A proline sits in a loop of the target, with a leucine just before it, a valine just after it, and an aspartate one step further out on each side. That short run sets the problem of this site: greasy surface in the middle, negative charge at the edges. The target is a THUMP domain-containing protein from the archaeal family Pyrodictiaceae; THUMP domains are best known from RNA-modifying enzymes. Every structure and every outcome below is a computer estimate from modelled complexes, and nothing has been tested at the bench.

Target sequence: MATEDVPRYRLFNLIVAHEPGYNSMRKALREIESIIGRARLFDAPRSLLLLKVEDPYDAVKRIAREVSDDSVILRAVPIDLEVSPYVDYVAAAVKDLLKSKASENTRFAIRLEGKLYNRETGKLLHKREAIEAIAEDIDLPVDLDNPDILVLIKVVRVHRSLGYAAVMVAPPCAIYSRAHHKRGVCI

The landmark is the target's Pro141, in the loop from Ile138 to Asp145. Beside it lie a target helix carrying Lys127, Arg128, Ile131, Glu132, Ala135 and Glu136, and a strand with Arg107 and Ile110. The binder is a minibinder of 67 residues that meets this surface mainly with its first and fourth helices.

Starting binder: QSFLNPLERAIYRALARRAYRDEFDGDSSSGASGRYSEADLDRMDLSPRARRLLKRYIAILNARARQ

Co-folded model of the target and the binder:
Amino acid sequence: MATEDVPRYRLFNLIVAHEPGYNSMRKALREIESIIGRARLFDAPRSLLLLKVEDPYDAVKRIAREVSDDSVILRAVPIDLEVSPYVDYVAAAVKDLLKSKASENTRFAIRLEGKLYNRETGKLLHKREAIEAIAEDIDLPVDLDNPDILVLIKVVRVHRSLGYAAVMVAPPCAIYSRAHHKRGVCI
Amino acid sequence: QSFLNPLERAIYRALARRAYRDEFDGDSSSGASGRYSEADLDRMDLSPRARRLLKRYIAILNARARQ
């Protein structure tokens, strides 16, 4: 399958996870606007904000630097692209992103949040099957403990749709996590 | 696109399955028969690039196992 044939979306490029509840969602939005300014809200599924910002990697760095200790923001993830949540579409997008971001000796790890479909059968894959299928055509060693690059795939549901697989291919420290940040570690 | 021939790809897939084994089931059913050592690779006719990749991969997996 030619990788250029897979539809790729750029509907949102930042996912913010926040503490549950409507009041926490509103508080998270106010914090984001205060820290990074202009952010366009694509959708707000349960405990998430799907945002479009000018520079998502810089936005996450600013969030990590400026959030208060009692912030409702739990995690901020820059997103490179979205595809329909089919395992073969994700695999093609991941392979392309790794070509531009990795060298021959780069170690990677895959983290899949949510479930992906087999496009031909229409059935959901078990998480292990999906991860193995995505890793299958990559020519880099997997290192779950010490990856140079994290491939994070987050499946998000959007009203009355199949949803999207949002993909980040970047060093693990590109993600802000409130829990890990307080300990001075990445992910 | 891949620089791995079919034999080299099969070895890569075995190592990838080993890498994720403990993540999903903690199951050791893959057994010793599914493992490759660096010495095993030295006895095979592999391209130099594939040999470097697969040996590095084995070294990473072995270091994890010692922990």
């Amino acid at each position: 399958m030619a990788t250029e044939d897979v539809p790729r979306y750029r509907l949102f490029n930042l996912i913010v996870a926040h503490e549950p509840g409507y009041n926490s969602m509103r508080k998270a939005l106010r914090e984001i606007e205060s820290i990074i300014g202009r952010a366009r809200l694509f959708d707000a599924p349960r405990s998430l904000l799907l945002l479009k910002v000018e520079d998502p990697y810089d936005a996450v760095k600013r969030i990590a630097r400026e959030v208060s200790d009692d912030s409702v923001i739990l995690r901020a993830v820059p997103i490179d692209l979205e595809v329909s949540p089919y395992v073969d579409y994700v695999a093609a997008a991941v392979k392309d992103l790794l070509k531009s971001k990795a060298s021959e000796n780069t170690r990677f790890a895959i983290r899949l949040e949510g479930k992906l479909y087999n496009r031909e059968t229409g059935k959901l894959l078990h998480k292990r099957e999906a991860i193995e299928a995505i890793a299958e055509d990559i020519d880099l060693p997997v290192d779950l403990d010490n990856p140079d690059i994290l491939v994070l795939i987050k499946v998000v549901r959007v009203h009355r749709s199949l949803g999207y697989a949002a993909v980040m291919v970047a060093p693990p420290c590109a993600i802000y996590s409130r829990a890990h940040h307080k300990r001075g570690v990445c992910i | 696109q891949s620089f791995l021939n079919p034999l080299e790809r099969a070895i890569y897939r075995a190592l990838a399955r080993r890498a994720y084994r403990d993540e999903f089931d903690g199951d050791s059913s893959s057994g010793a028969s599914g493992r490759y050592s660096e010495a095993d690779l030295d006895r095979m006719d592999l391209s130099p690039r594939a040999r470097r990749l697969l040996k590095r991969y084995i070294a990473i997996l072995n270091a994890r196992a010692r922990q």

In each round, one or two changes are made to the running best, and the result is compared with it. Try to guess each outcome before reading on.

The first round makes Ala32Glu, in the binder's second helix. Ala32 has no steady contact with the target. The modelled interface deteriorates, so the starting design remains the running best. The new glutamate has no dependable modelled placement, and the contacts offer no explanation.

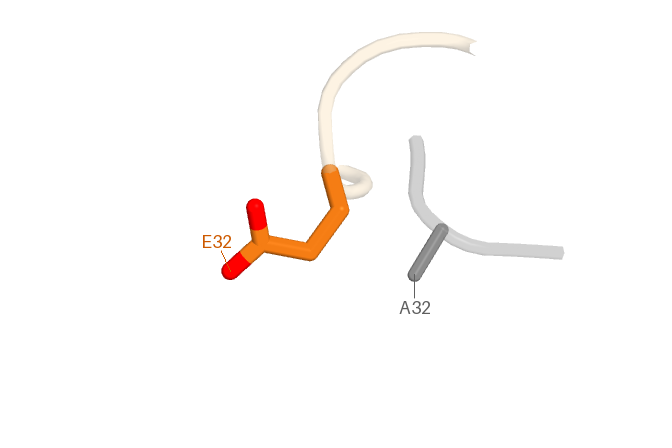
Ala32Glu, with the old side chain in gray and the new one in orange, laid onto the earlier design's pose; no target residue is close enough to be drawn. The close-ups each come from a single predicted structure, whose polar contacts are dashed; the description keeps to bonds found in a majority of the models.

Round two pairs Arg9Ala + Tyr20Arg, both in the first helix. The binder's Arg9 reaches the target's Asp139 through a salt bridge and hydrogen-bonds to the backbone of Glu136 and Ile138. Tyr20 lies against the target's Ile131, Val142 and Leu144 and hydrogen-bonds to the backbone of Ile110. The pair is computed to be unfavorable, and the starting design stands. Neither new residue is placed reliably. Perhaps a charged arginine suits Tyr20's greasy surroundings poorly, but the loss of Arg9 is mixed in.

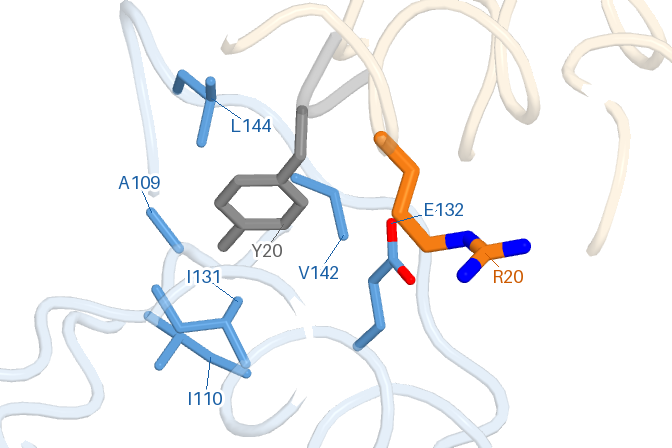
Tyr20Arg laid onto the earlier design's pose, with Ala109, Ile110, Ile131, Glu132, Val142 and Leu144 of the target.

Next comes Phe3Tyr + Gln67Tyr, one change near each end of the binder. Phe3 rests on the target's Asp139, while Gln67 only grazes Asp145. Again the modelled interface deteriorates, and the running best is unchanged. With no trustworthy position for either tyrosine, the contacts cannot say which change matters or why.

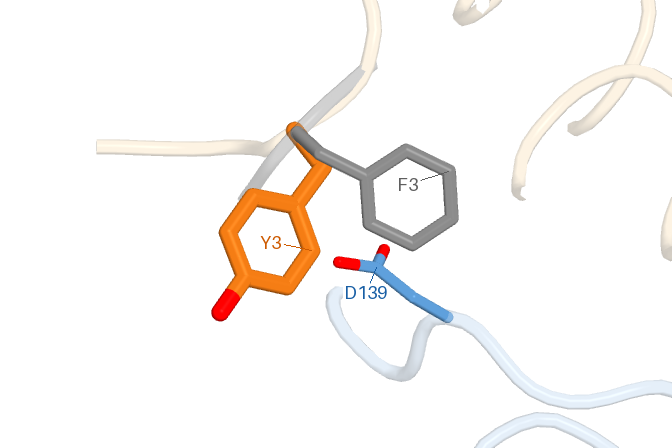
Phe3Tyr laid onto the earlier design's pose, with the target's Asp139.

Round four is a small trim in the fourth helix, Ile60Val. Ile60 sits against the target's Arg107, Pro141 and Asp143. The change is computed to be unfavorable and is not carried forward. Valine's contacts are not resolved with confidence; a likely reason is that it offers less greasy surface than isoleucine.

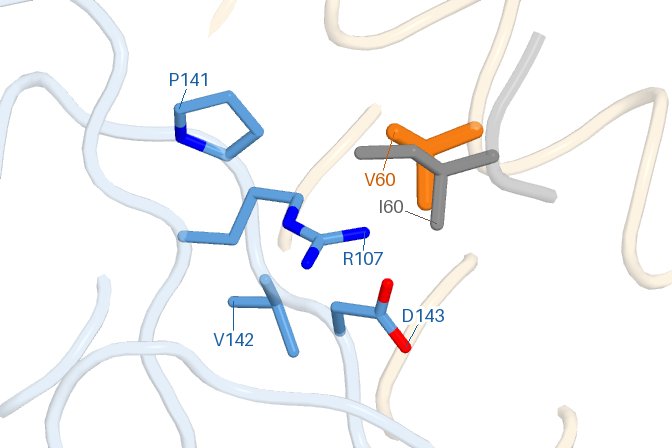
Ile60Val, with Arg107, Pro141, Val142 and Asp143 of the target.

Leu4Met follows, in the binder's leading loop, where Leu4 comes only lightly near the target's Asp139. The modelled interface gets worse with methionine, and the starting design is kept. Both side chains are greasy, the original contact is faint and the new one is uncertain, so the cause stays open.

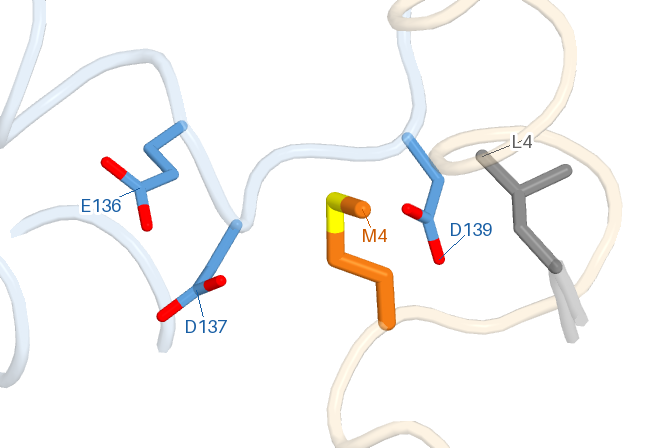
Leu4Met laid onto the earlier design's pose, with Glu136, Asp137 and Asp139 of the target.

The sixth round combines Arg56Glu + Ile60Val in the fourth helix. Arg56 hydrogen-bonds to the backbone of the target's Asn105 and lies close to Arg107, a neighbor of like charge; Ile60 has the contacts already described. Does reversing the charge beside Arg107 help? Together the changes are computed to be unfavorable, and the running best stays put. Neither new side chain has a clear pose. Since Ile60Val is also unfavorable alone, this round cannot tell us what the glutamate does.

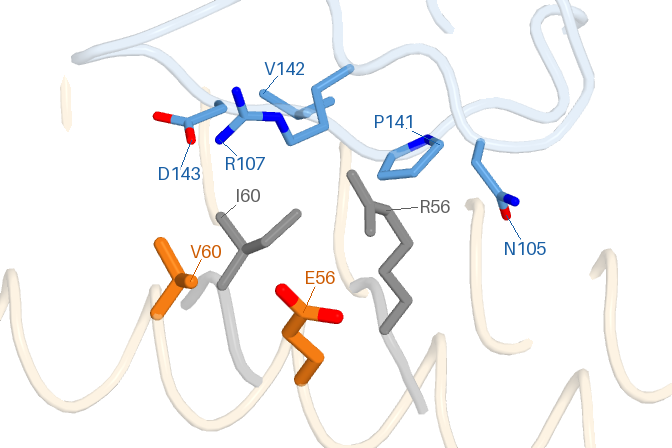
Arg56Glu and Ile60Val, with Asn105, Arg107, Pro141, Val142 and Asp143 of the target.

Position 60 returns with Ile60Asp, which swaps the same greasy residue beside the target's Arg107, Pro141 and Asp143 for a charged one. The modelled interface deteriorates, and isoleucine is retained. The aspartate's contacts are not dependable, but a negative charge probably makes a poor replacement for greasy surface beside Pro141.

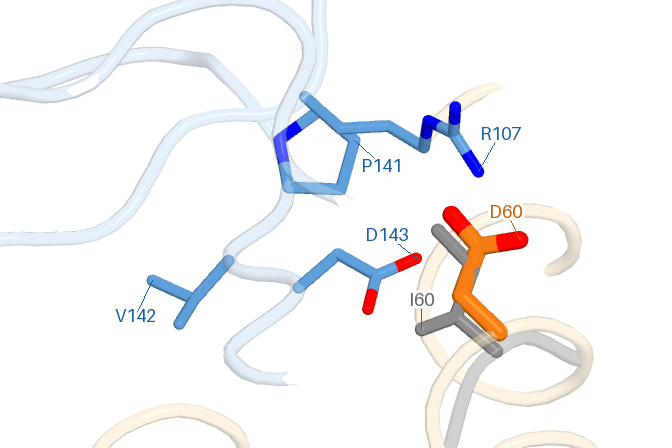
Ile60Asp laid onto the earlier design's pose, with Arg107, Pro141, Val142 and Asp143 of the target.

Round eight enlarges a side chain in the first helix: Ala19Phe. Ala19 rests on the target's Val142. The larger residue is computed to be unfavorable, so the alanine stays. No firm placement emerges for the phenylalanine, which may simply be too bulky for the space that alanine fills.

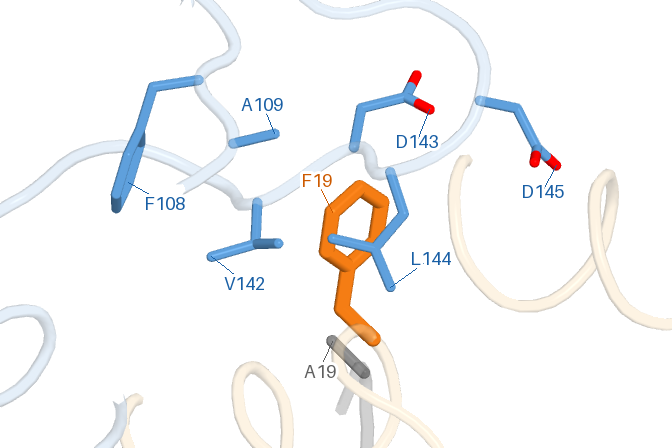
Ala19Phe laid onto the earlier design's pose, with Phe108, Ala109, Val142, Asp143, Leu144 and Asp145 of the target.

Leu53Tyr + Arg64Ala changes two positions in the fourth helix. Leu53 covers the target's Asp139, Leu140 and Pro141; Arg64 forms a salt bridge with Asp145 and also lies against Leu144. The modelled interface deteriorates, leaving the starting design in place. Alanine cannot keep the salt bridge, which may contribute, but the effect of the tyrosine cannot be separated from it.

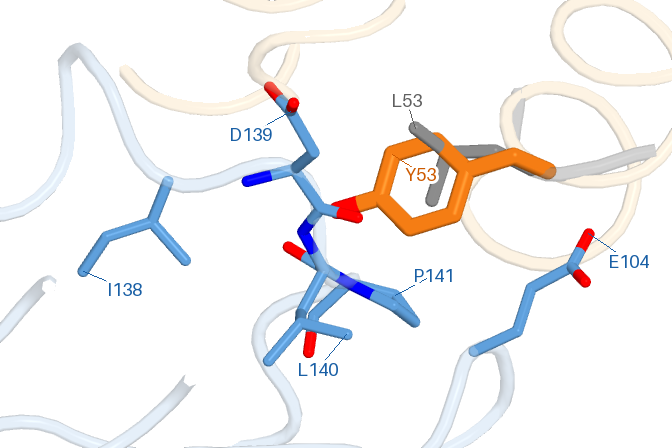
Leu53Tyr laid onto the earlier design's pose, with Glu104, Ile138, Asp139, Leu140 and Pro141 of the target.

Round ten makes Tyr12His in the first helix. Tyr12 lies over the target's Ile138, Asp139 and Leu140, and hydrogen-bonds to the backbone of Ile138 and Leu140. This time the modelled interface improves, and the design with His12 becomes the running best. Histidine keeps the bond to the backbone of Ile138 and the contact with Asp139. Elsewhere, the binder's Arg17 gains contact with Glu132, while Arg9 loses its bond to the Ile138 backbone. The contacts alone do not explain the gain; a smaller aromatic ring that stays polar may fit better here.

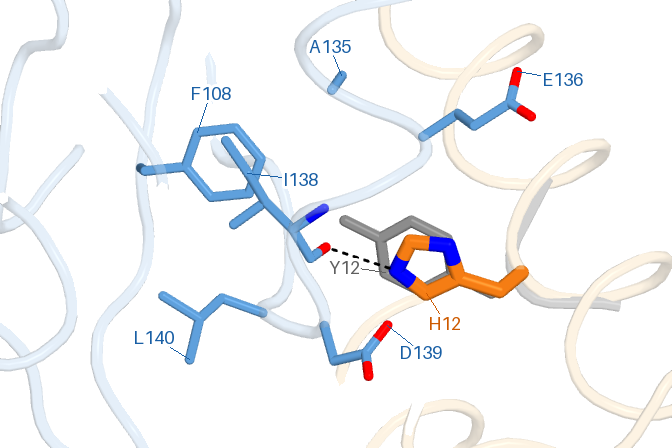
Tyr12His, with Phe108, Ala135, Glu136, Ile138, Asp139 and Leu140 of the target.

Building on that, Ala16Val + Arg21Ser alters two more first-helix positions, neither in steady contact with the target. The pair is computed to be favorable and is carried forward. Val16 now meets the target's Glu132, Ala135 and Glu136, whereas Ser21 only brushes Arg128. Arg9 loses its salt bridge with Asp139 in this model. Added greasy surface facing Ala135 is a plausible source of the gain, though the pair does not isolate it.

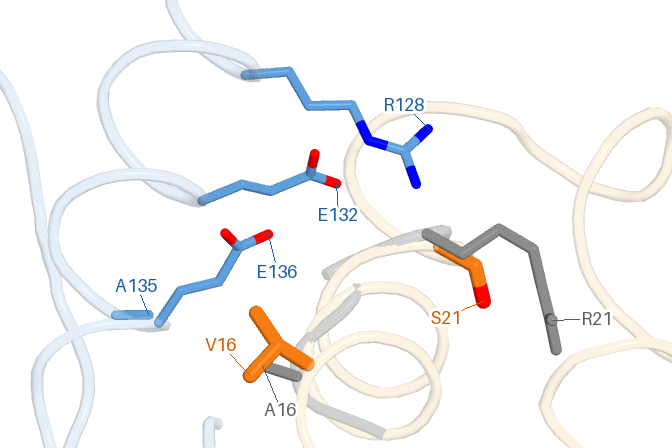
Ala16Val and Arg21Ser, with Arg128, Glu132, Ala135 and Glu136 of the target.

The next round is Arg56Gln. In the running best, Arg56 still touches the target's Asn105 and hydrogen-bonds to its backbone. The modelled interface deteriorates sharply, and the arginine is kept. Glutamine leaves Asn105 and settles against Pro141, where the binder's Leu53 also gains contact. With contacts both lost and gained, the picture does not account for so large a drop.

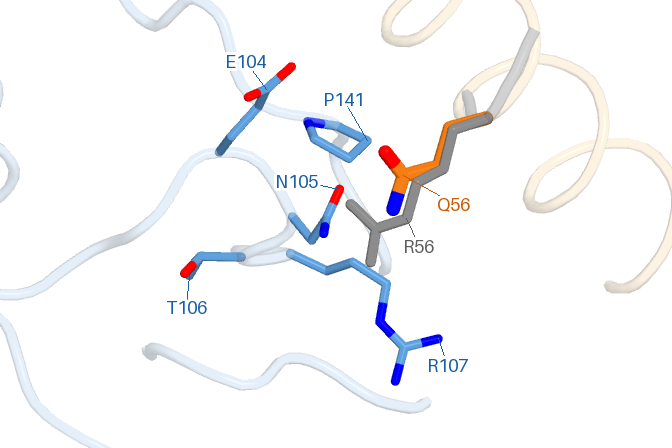
Arg56Gln, with Glu104, Asn105, Thr106, Arg107 and Pro141 of the target.

Tyr57Phe removes a single hydroxyl in the fourth helix. Tyr57 lies against the target's Pro141 and Val142 and hydrogen-bonds to the backbone of Val142. The modelled interface improves, and Phe57 joins the running best. The ring keeps both greasy neighbors but gives up the hydrogen bond. His12 now also bonds to the backbone of Leu140, and Leu53 regains contact with Pro141. A plausible reading is that a fully greasy ring suits Pro141 and Val142 better.

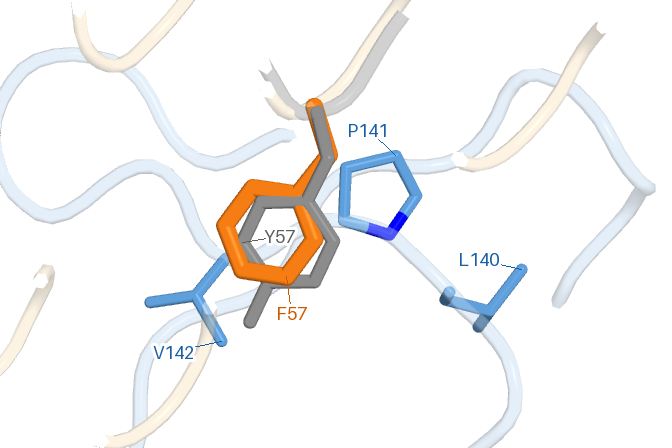
Tyr57Phe, with Leu140, Pro141 and Val142 of the target.

Round fourteen places two asparagines in the first helix, Arg13Asn + Tyr20Asn. Arg13 holds a salt bridge with the target's Glu136; Tyr20 keeps its place among Ile131, Val142 and Leu144, bonded to the backbone of Ile110. The pair is computed to be strongly unfavorable, and the running best stands. Neither asparagine is placed with confidence. Both a charge and an aromatic ring are lost, so the blame cannot be divided here.

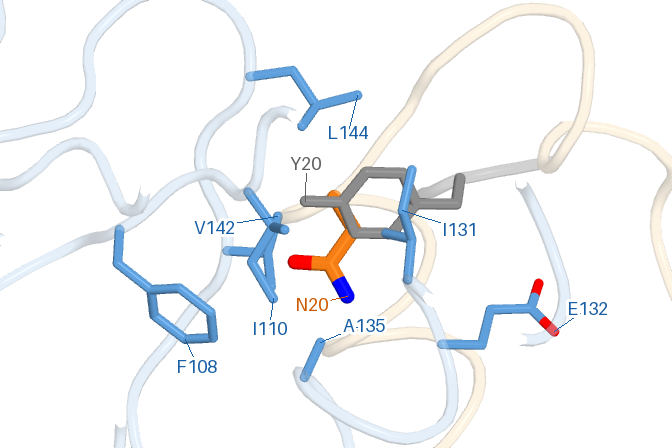
Tyr20Asn laid onto the earlier design's pose, with Phe108, Ile110, Ile131, Glu132, Ala135, Val142 and Leu144 of the target.

Val16Ala then undoes one earlier change while leaving Ser21 in place. Val16 rests on the target's Ala135. The modelled interface deteriorates markedly, and valine is kept. Alanine's own contacts are unclear, but the comparison isolates position 16: in this background, the extra greasy bulk appears to matter.

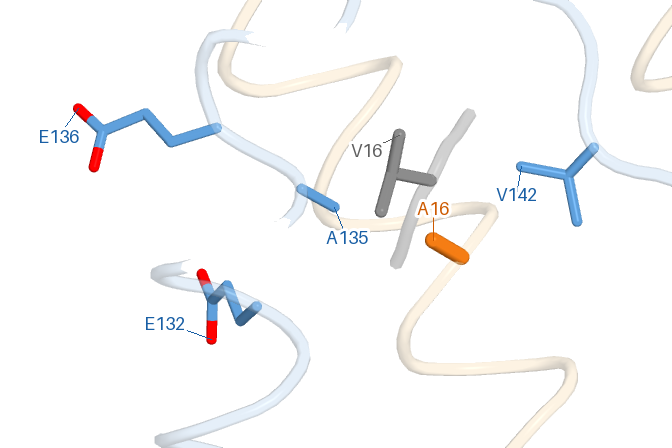
Val16Ala, with Glu132, Ala135, Glu136 and Val142 of the target.

Ile60Val is now tried again, in the improved background. Ile60 still touches the target's Arg107, Pro141 and Asp143. The change is once more computed to be unfavorable and is set aside. Here the pose is readable: valine keeps Asp143 but loses Arg107 and Pro141, consistent with the shorter side chain covering less surface.

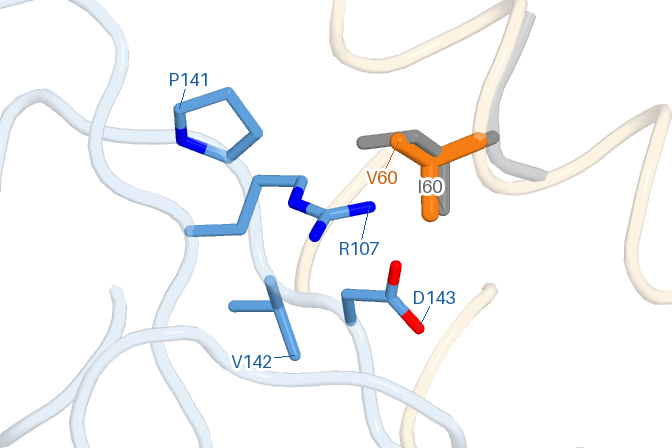
Ile60Val in the later design, with Arg107, Pro141, Val142 and Asp143 of the target.

Arg56Asn revisits another position. Arg56 hydrogen-bonds to the target's Asn105 and touches Pro141. The modelled interface is essentially unchanged, and the running best keeps its arginine. Asparagine only skims Pro141, so losing the Asn105 contacts costs little here. Why glutamine fares so much worse is not explained by the contacts, and it was tried before Phe57 was in place.

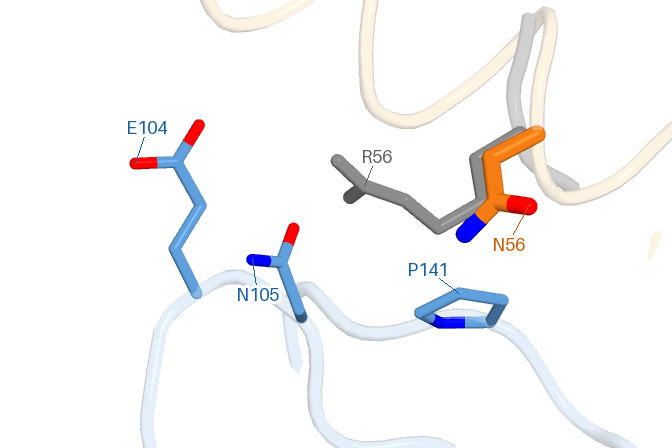
Arg56Asn, with Glu104, Asn105 and Pro141 of the target.

Arg13Ala removes the side chain that forms a salt bridge with the target's Glu136. The outcome is again level with the running best, which is retained. Alanine makes no steady contact, so this salt bridge seems to add little to the prediction, perhaps because it sits at the edge of the interface.

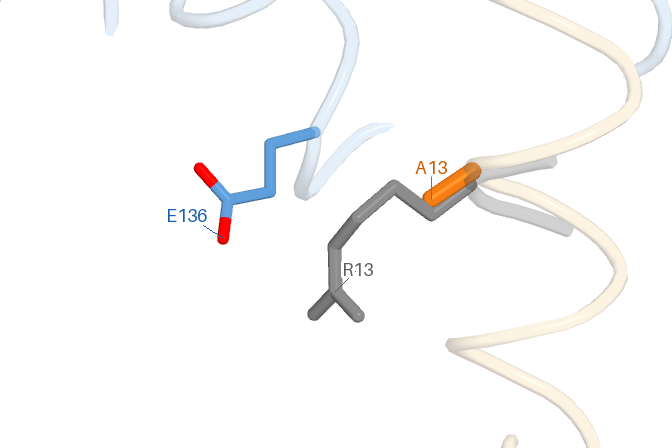
Arg13Ala, with Glu136 of the target.

The overall best is therefore the design carrying Tyr12His, Ala16Val, Arg21Ser and Tyr57Phe, with a modelled interface far better than that of the start.

Final binder: QSFLNPLERAIHRALVRRAYSDEFDGDSSSGASGRYSEADLDRMDLSPRARRLLKRFIAILNARARQ

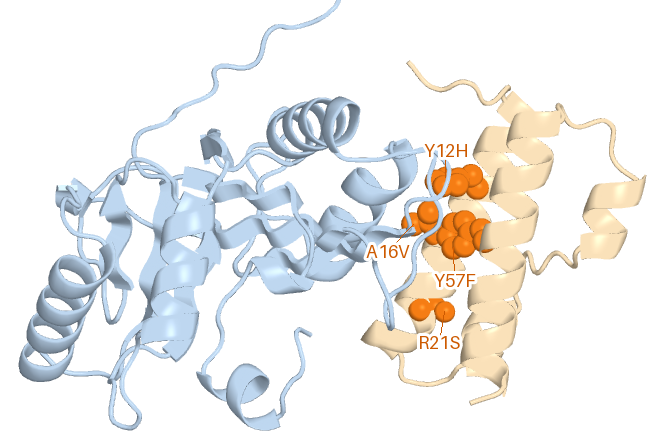
The whole final complex, with the target in pale blue, the binder in pale orange and the side chains that differ from the start as orange spheres.

What does this target want from a binder? The predictions favor greasy side chains around the target's Pro141 and Val142: phenylalanine at binder position 57, and isoleucine at 60, where valine falls short in both backgrounds and aspartate also fails. Leu53 covers the same loop, but it was changed only alongside Arg64. Position 16 favors valine over alanine against the target's Ala135, while position 19 favors small alanine over phenylalanine beside Val142.

Next to the greasy center, polar groups have their place. Histidine is favored over tyrosine at position 12, where it bonds to the loop's backbone. Tyr20 combines a greasy ring with a backbone bond, and both pairs that replace it do worse, though neither isolates it. Around the acidic rim, Arg52 and Arg64 pair with the target's Glu104 and Asp145, and Asp25 pairs with Arg128; these are sensible to keep, but no round tests any of them alone. Not every charged contact earns its place: Arg13 can become alanine at almost no predicted cost. Position 56 tolerates asparagine but not glutamine, each in its own background, so it calls for caution rather than a rule.

The main things to avoid are trimming or charging the greasy contact at position 60, crowding position 19, and assuming that one more hydrogen bond or salt bridge must improve the prediction.